The site on this DUF3846 domain-containing protein from Clostridia posed a mixed chemical problem. Its strands offered aromatic and aliphatic side chains to be covered, but charged residues and backbone groups lay among them, and these are costly to bury without a polar partner. The binder was a nanobody (VHH), numbered here sequentially rather than by an antibody scheme. All structures and binding changes were computed, and none was measured at the bench.

Target sequence: MNTYEVTITETLERKIEVEAESVEEAQRRVKEGWENSDYILLPDDFSDVNFSTKEIGNQKIKVVLLEPGKIARTAEIGTSLKDLQEIVDGYIETAHFFDEPVCLVCNEEGKVRELPINRGIYDKNKKLIDVIVGTAFICDCSGEEFGSLSDEQIKKYTKELMYPEKFYFNGNEIVGKKFNPNNREHER

Starting nanobody: QVQLVESGGGLVQAGGSLRLSCAASGNISSLNATGWYRQTPGSQRELVATILRIGGRTAGNTNYVDSVKGRFTISGDNAKNTVYLQMSSLKPEDTAVYYCNLNSIDTRSGEIYEYWGQGTQVTVSS

Co-folded model of the target and the binder:
């Protein structure tokens, strides 16, 4: 099942006879009359109807995709609920970790399902405030629906979240250590 | 509010073994670390071992103070909200009160909440 927006356009026409010195003056006089509500078109003035249709909810958006154990990458994803749920492998959860209207979207049950550790989320003081598990993505959430990131935002968040992380407790705090998955043989 | 209850302490001869348990109750954050500390009278608490858990998953990284490496093993049972310290090849210098410690990160604020148990005595006779 797909969702469509259908626009119905009805045309009402009425012919008005006026006396004037020129074509331009005639039109001006009728226009002024219409603006002053001297002419109100009615159902009997119907002349034509047109229908235009567009599919909605089938657009792709540009995001930063974060996969456990992989470097961040740009991706274009569909925006239907089914598309989003397939990416995170379940029901989606939206989190607002950023200073602008940009959202992180991940699996709502990821921690209960013990999905693989992805990355840490840090505040401006580099304090760890959460750990993301399972596949997630970063998108625009300034409107009522998820949207594409700008090119500047793509560069920003790809750089900030480029590397996956492993986590440790050092006796005082939980610490994330970024790793480059292309160097896995050196992380024994 | 989280409460920690240690058990499994007692008197044991040198070379023997004990298993300590730390059972946690209450609402524990999905980002937490559990550790064992020990203390003798007149001394500061010493970190013995730690284990990190994220979303019910053990992160796999455990830390031990050098004096217990190879003799002590820390492990978790996520279903029971319990962390264990298996102590083997015990020595008289392991005699101490052992405390369970939990550090929990509130995922909404990033604040760390620290909880301590009441302690369990371990005495190793020569």
């Amino acid at each position: 099942m797909n969702t469509y927006e259908v626009t119905i356009t009805e045309t009402l026409e009425r012919k008005i006879e006026v006396e004037a010195e020129s074509v331009e003056e005639a039109q001006r006089r009728v226009k002024e009359g219409w603006e002053n509500s001297d002419y109100i078109l009615l159902p009997d003035d119907f002349s034509d109807v047109n229908f235009s249709t567009k599919e909605i909810g089938n657009q792709k958006i540009k995001v930063v995709l974060l996969e456990p154990g992989k470097i961040a990458r740009t991706a274009e994803i569909g925006t239907s609920l089914k598309d989003l749920q397939e990416i995170v492998d379940g029901y989606i959860e939206t989190a607002h970790f950023f200073d602008e209207p940009v959202c992180l979207v991940c699996n709502e049950e990821g921690k209960v399902r013990e999905l693989p550790i992805n990355r840490g989320i840090y505040d401006k003081n580099k304090k760890l405030i959460d750990v993301i598990v399972g596949t997630a993505f970063i998108c625009d959430c300034s409107g009522e629906e998820f949207g594409s990131l700008s090119d500047e935002q793509i560069k920003k968040y790809t750089k900030e979240l480029m590397y996956p992380e492993k986590f440790y407790f050092n006796g005082n705090e939980i610490v994330g250590k970024k790793f480059n998955p292309n160097n896995r043989e050196h992380e024994r | 509010q989280v409460q920690l209850v240690e058990s499994g302490g007692g008197l044991v001869q040198a070379g023997g073994s004990l298993r300590l348990s730390c059972a946690a109750s209450g609402n524990i954050s999905s980002l937490n670390a559990t550790g064992w500390y020990r203390q003798t009278p007149g001394s500061q608490r010493e970190l013995v071992a730690t284990i990190l858990r994220i979303g019910g998953r053990t992160a796999g990284n455990t830390n031990y103070v050098d004096s217990v490496k190879g003799r002590f093993t820390i492990s978790g049972d996520n279903a029971k909200n319990t962390v264990y310290l298996q102590m083997s090849s015990l020595k008289p210098e392991d005699t101490a009160v052992y405390y369970c410690n939990l550090n929990s990160i509130d995922t909404r604020s990033g604040e760390i909440y620290e909880y301590w148990g009441q302690g369990t005595q371990v005495t190793v006779s020569s």

In the starting model, CDR1 lay against target Asp130, Val131 and Phe169, with its Ser30 hydrogen-bonded to target Lys111. CDR2 covered target Ile117, Val131, Phe167, Tyr168 and Ile174, while CDR3 reached target Lys127, Asp130, Phe169 and Ile174. Every replacement below was in the nanobody, and each variant was built on and compared with the current lead, initially this design.

The CDR2 pair p.Gly55Ser and p.Ala59Ile had a strongly negative predicted effect. Gly55 had only grazed target Lys111 and Glu114, and Ala59 target Phe167. The variant could not be placed reliably on the target, so crowding or an altered loop shape remained guesses.

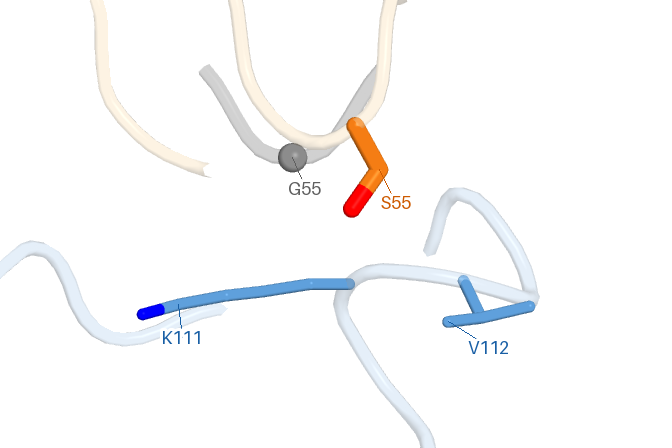
The p.Gly55Ser replacement near target Lys111 and Val112, with the old side chain gray, the new one orange and target residues blue. Here and below, any dashes link polar atoms that lie close in one sampled model; the text follows the consensus of the predictions, so the two can differ.

For p.Leu52Trp with p.Gly56Asn, also in CDR2, the predicted effect was strongly negative. Leu52 had nestled against target Phe167, Tyr168 and Ile174, while Gly56 skimmed target Glu114. No dependable pose emerged. An indole may have been too large for the leucine's niche, though the asparagine could also have been responsible.

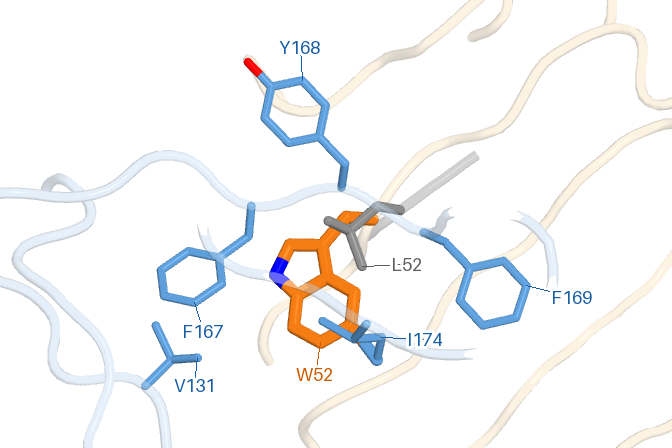
The p.Leu52Trp replacement with target Val131, Phe167, Tyr168, Phe169 and Ile174.

In CDR3, p.Ser109Leu had a negative predicted effect. The serine had sat at the margin of target Lys127 and Ile129, and the leucine found no consistent partner. CDR1 also lost the Ser30 bond to target Lys111 and the Leu31 contact with target Asp130, suggesting a disturbance beyond the edited loop.

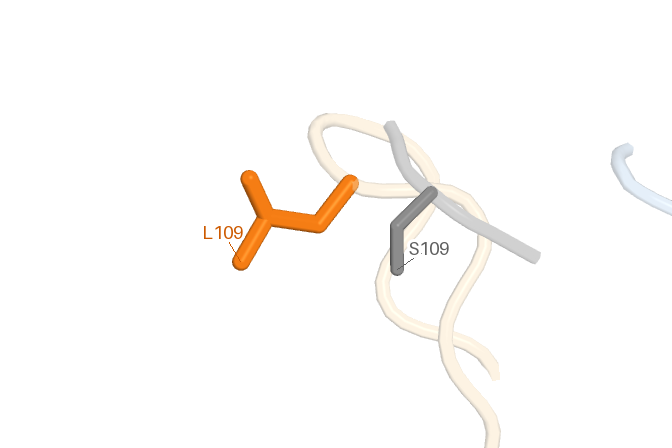
The p.Ser109Leu replacement, with no target residue close enough to draw.

Combining p.Ala33Val in CDR1 with p.Gly55Ser gave a strongly negative predicted effect. Ala33 had rested on target Phe169, where a branched side chain might not fit, and Gly55 had brushed target Lys111 and Glu114. With no trustworthy pose, the two replacements could not be told apart.

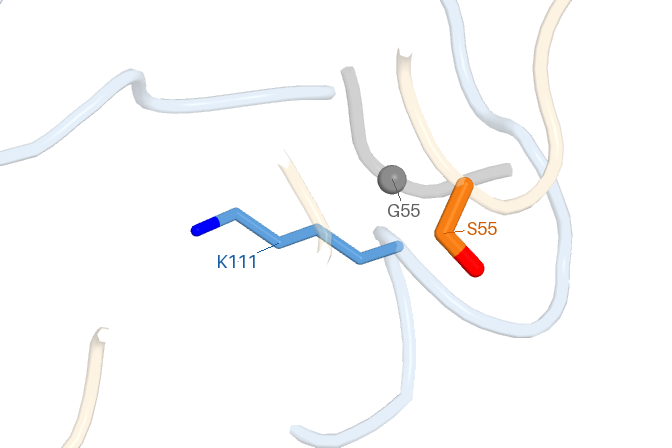
The p.Gly55Ser replacement near target Lys111, with the variant laid onto the earlier design's pose.

The predicted effect of p.Asp106Gly in CDR3 was positive, and this variant became the current lead. Aspartate and glycine alike made only glancing contact with target Ile129, but neighbouring Ile105 now reached target Leu128. A more flexible backbone may have let the loop settle, or removing a carboxylate may have eased repulsion from target Asp130.

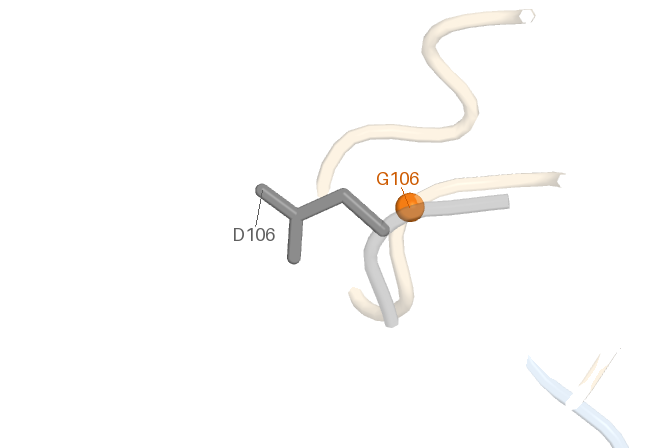
The p.Asp106Gly replacement, with no target residue within drawing range.

On its own, p.Gly56Ser had a strongly negative predicted effect. Where glycine had hardly met target Glu114, serine leaned on it and formed a main-chain hydrogen bond with target Lys111. Leu31 gained target Ile174, while Ile105 lost target Leu128. These contacts did not account for so large a decline.

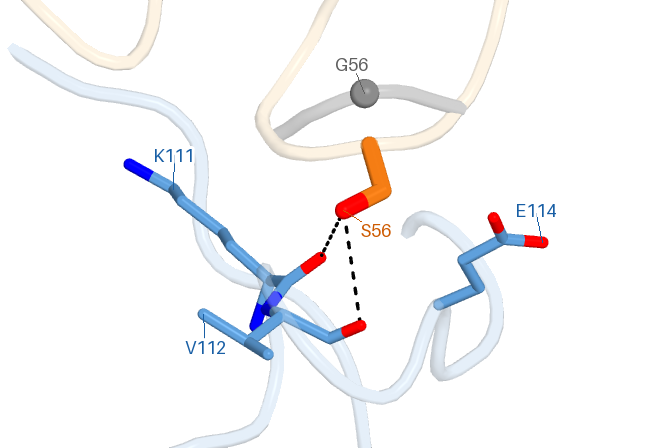
The p.Gly56Ser replacement with target Lys111, Val112 and Glu114.

Together, p.Gly55Arg in CDR2 and p.Glu111Arg in CDR3 had a strongly negative predicted effect. Gly55 had bordered target Lys111 and Glu114, and the nanobody's Glu111 had bordered target Lys127. Placing arginines near lysines may have been repulsive, but there was no reliable pose to check.

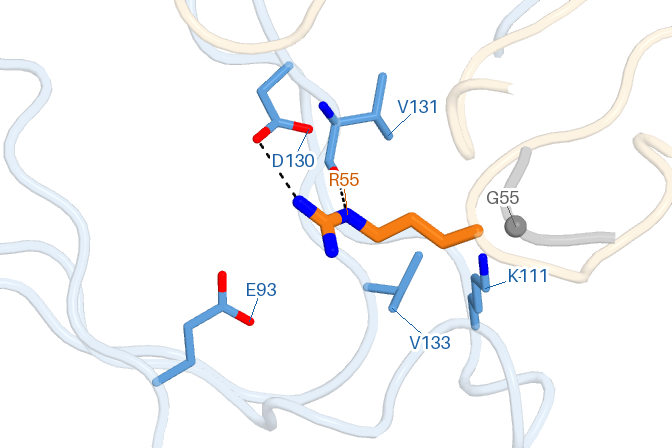
The p.Gly55Arg replacement with target Glu93, Lys111, Asp130, Val131 and Val133.

For p.Arg108Gly in CDR3, the predicted effect was neutral, and the current lead stood. The arginine's contact with target Phe97 went, as did that of Ile105 with target Leu128, but glycine kept the main-chain hydrogen bond to target Ile129. That bond, which needs no side chain, may have been the position's main contribution at this stage.

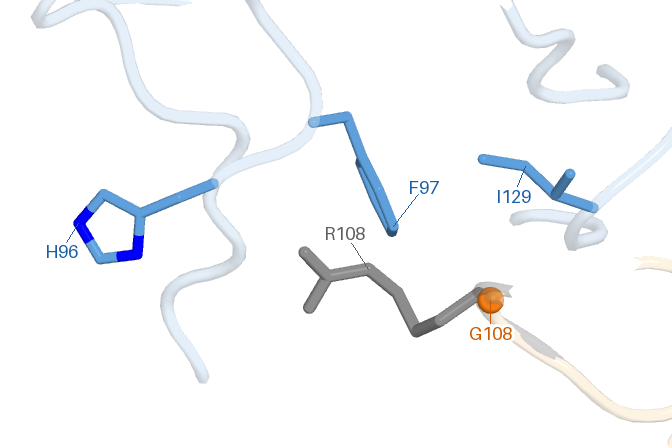
The p.Arg108Gly replacement with target His96, Phe97 and Ile129.

A strongly negative predicted effect followed p.Ala33Met with p.Gly110Leu. Ala33 had lain on target Phe169, and Gly110 in CDR3 had skirted target Lys127, Leu128 and Ile129. Both replacements added bulk that may have lacked room, although the pose was too uncertain to show a clash.

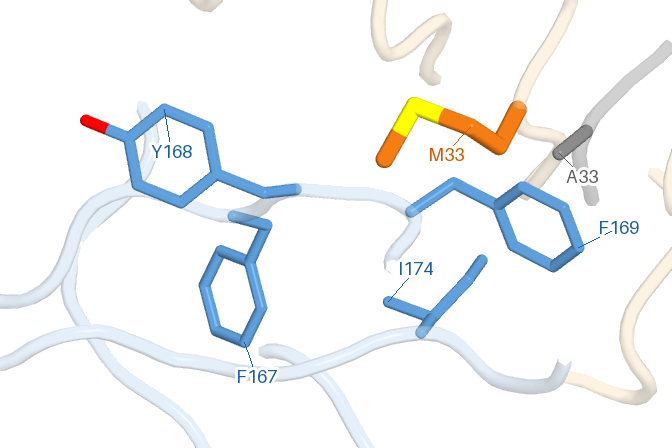
The p.Ala33Met replacement with target Phe167, Tyr168, Phe169 and Ile174.

The CDR1 pair p.Leu31Thr and p.Asn32Arg had a positive predicted effect, and both entered the current lead. Position 31 moved from target Asp130 and Val131 to target Ile174, which Arg32, like the asparagine, scarcely reached. Ala33 gained target Ile174, and the backbones of Gly56 and target Lys111 became hydrogen-bonded. Arg108 gained a backbone hydrogen bond with target Asp130, while Ser30 and Thr107 lost nonpolar contacts with target Lys111 and Asp130, respectively. This looked like a resettling of the loops, attributable to neither replacement alone.

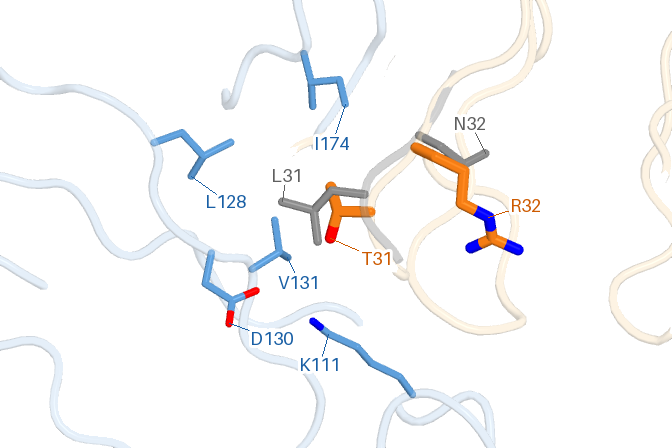
The p.Leu31Thr and p.Asn32Arg replacements with target Lys111, Leu128, Asp130, Val131 and Ile174.

With p.Ile105Trp and p.Gly110Phe in CDR3, the predicted effect was strongly negative. Trp105 kept target Ile174 and traded target Leu128 for Phe169. Phe110 spread over target Leu128, Ile129, Asp130 and Ile174, but lost the glycine's backbone bond to target Lys127. Thr50 and Gly60 gained hydrogen bonds to the target's backbone, whereas Ser30 lost its bond to target Lys111, and Thr31 and Ala33 left target Ile174. The two rings may have made their contacts by displacing CDR1.

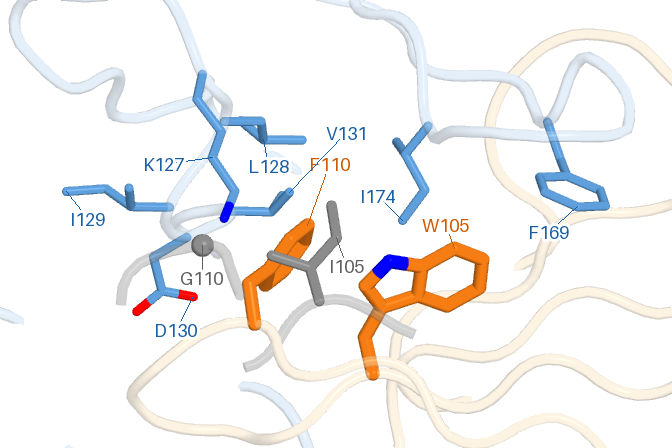
The p.Gly110Phe and p.Ile105Trp replacements with target Lys127, Leu128, Ile129, Asp130, Val131, Phe169 and Ile174.

Pairing p.Thr31Ile with p.Asn103Phe in CDR3 produced a positive predicted effect, and the current lead took up both. Ile31 left target Ile174 for Asp130 and Val131, the leucine's former partners. Asn103 had touched only target Phe169, whereas Phe103 also covered target Asn172, Glu173 and Ile174. Thr107 regained target Asp130, Arg108 swapped its backbone bond to that residue for a salt bridge, and Ser109 took over from Gly110 in bonding to target Lys127. Ala33 lost target Ile174. Fuller hydrophobic coverage was a plausible cause, though neither replacement was tried alone.

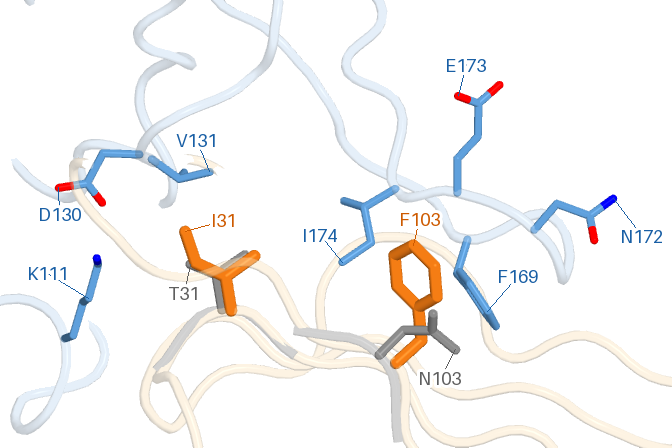
The p.Asn103Phe and p.Thr31Ile replacements with target Lys111, Asp130, Val131, Phe169, Asn172, Glu173 and Ile174.

The predicted effect of p.Gly56Arg was neutral, so it was not kept. Arginine preserved the main-chain bond with target Lys111 and added contacts with target Val112 and Glu114. Position 56 therefore did not strictly require glycine, and size alone could not explain the serine result on an earlier lead.

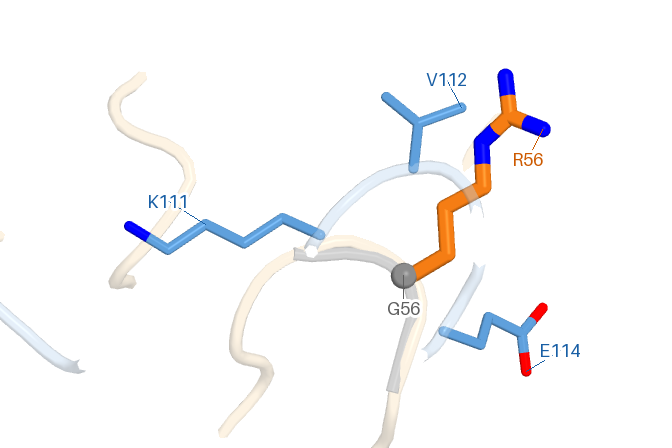
The p.Gly56Arg replacement with target Lys111, Val112 and Glu114.

Introducing p.Ile31Arg and p.Gly110Asp had a strongly negative predicted effect and left no credible pose. Ile31 had lain against target Asp130 and Val131, and Gly110 loosely beside target Lys127, Leu128 and Ile129. Despite the opposite charges nearby, either new charge may have been poorly suited to its partly nonpolar surroundings.

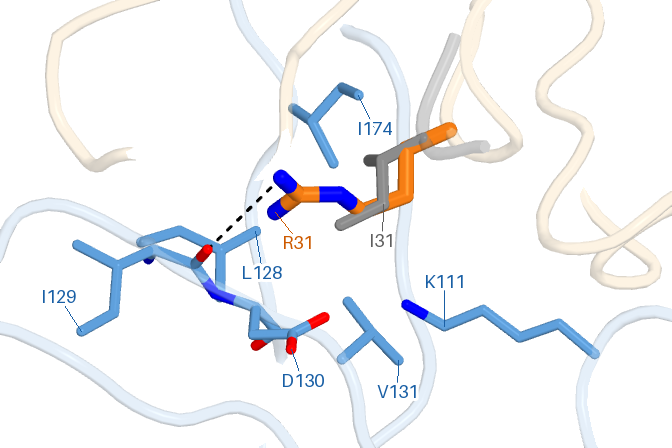
The p.Ile31Arg replacement with target Lys111, Leu128, Ile129, Asp130, Val131 and Ile174.

With p.Ser109Lys, the predicted effect was neutral and the current lead was unchanged. The position's backbone bond shifted from target Lys127 to Ile129. Gly110 gained backbone bonds with both, and Arg108 with target Asp130, while Ser30 lost its bond to target Lys111. These changes may have cancelled out.

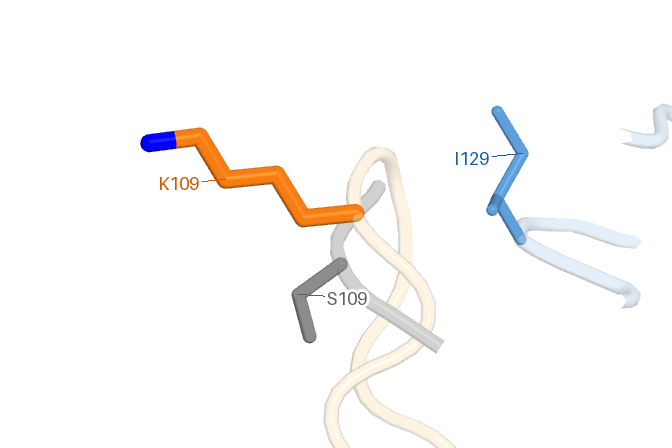
The p.Ser109Lys replacement with target Ile129.

For p.Arg108Leu with p.Gly110Asp, the predicted effect was negative. Arg108 had by now formed salt bridges with target Glu93 and Asp130, lain across target Ala95 and Phe97, and bonded to the backbone of target Ile129. Gly110 had flanked target Lys127 to Ile129. Neither new residue held a stable contact. Ser30, Phe103 and Thr107 lost target Lys111, Asn172 and Asp130, respectively, although Ala33 regained target Ile174. Since glycine had been tolerated at 108 before those salt bridges formed, the arginine's loss could not be assumed to be the cause.

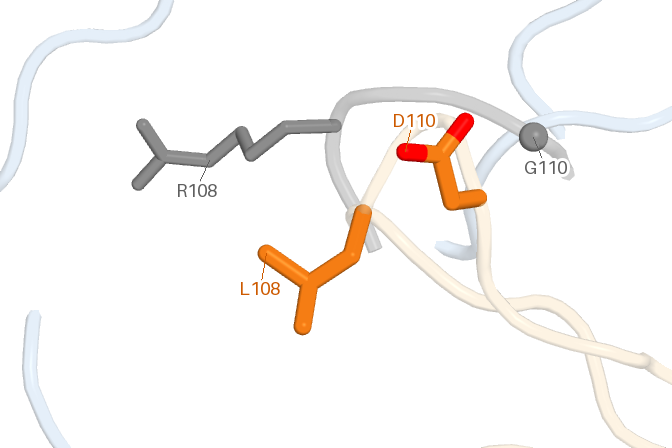
The p.Arg108Leu and p.Gly110Asp replacements, with the old binder laid onto the new pose and no target residue close enough to draw.

The best design overall carried p.Leu31Ile, p.Asn32Arg, p.Asn103Phe and p.Asp106Gly. Their combined predicted effect relative to the start was strongly positive, and the interface was modelled with confidence.

Final nanobody: QVQLVESGGGLVQAGGSLRLSCAASGNISSIRATGWYRQTPGSQRELVATILRIGGRTAGNTNYVDSVKGRFTISGDNAKNTVYLQMSSLKPEDTAVYYCNLFSIGTRSGEIYEYWGQGTQVTVSS

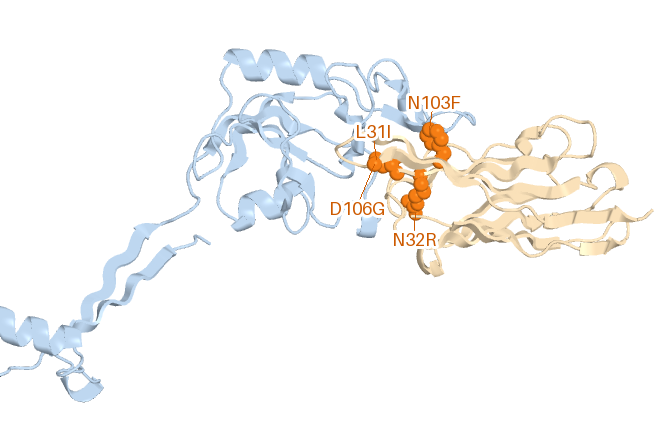
The whole final complex, with the target pale blue, the binder pale orange and side chains that differ from the start as orange spheres.

The predictions favored a binder that covered the hydrophobic surface around target Val131, Phe167, Phe169 and Ile174 with closely fitting side chains. In the nanobody, these were aliphatic residues at 31, 52, 54 and 105, a small alanine at 33 and an aromatic ring at 103. Polar contacts surrounded them: Ser30 and the Gly56 backbone with target Lys111, Arg57 with the backbone of target Glu114 and Leu115, and framework Tyr37 with that of target Gly171. In CDR3, glycine was preferred to aspartate at 106, and backbone bonds tied the loop to target Lys127 and Ile129. Arg108 complemented target Glu93 and Asp130, though it was never shown to be essential.

The predictions disfavored serine at nanobody position 56 and leucine at 109. Every variant that enlarged Ala33, Leu52, Gly55, Ile105 or Gly110 also fared worse, but each carried a second replacement, so these were cautions rather than isolated effects. Added bulk was favored only in a variant that extended hydrophobic coverage while CDR1 kept its hold on the target.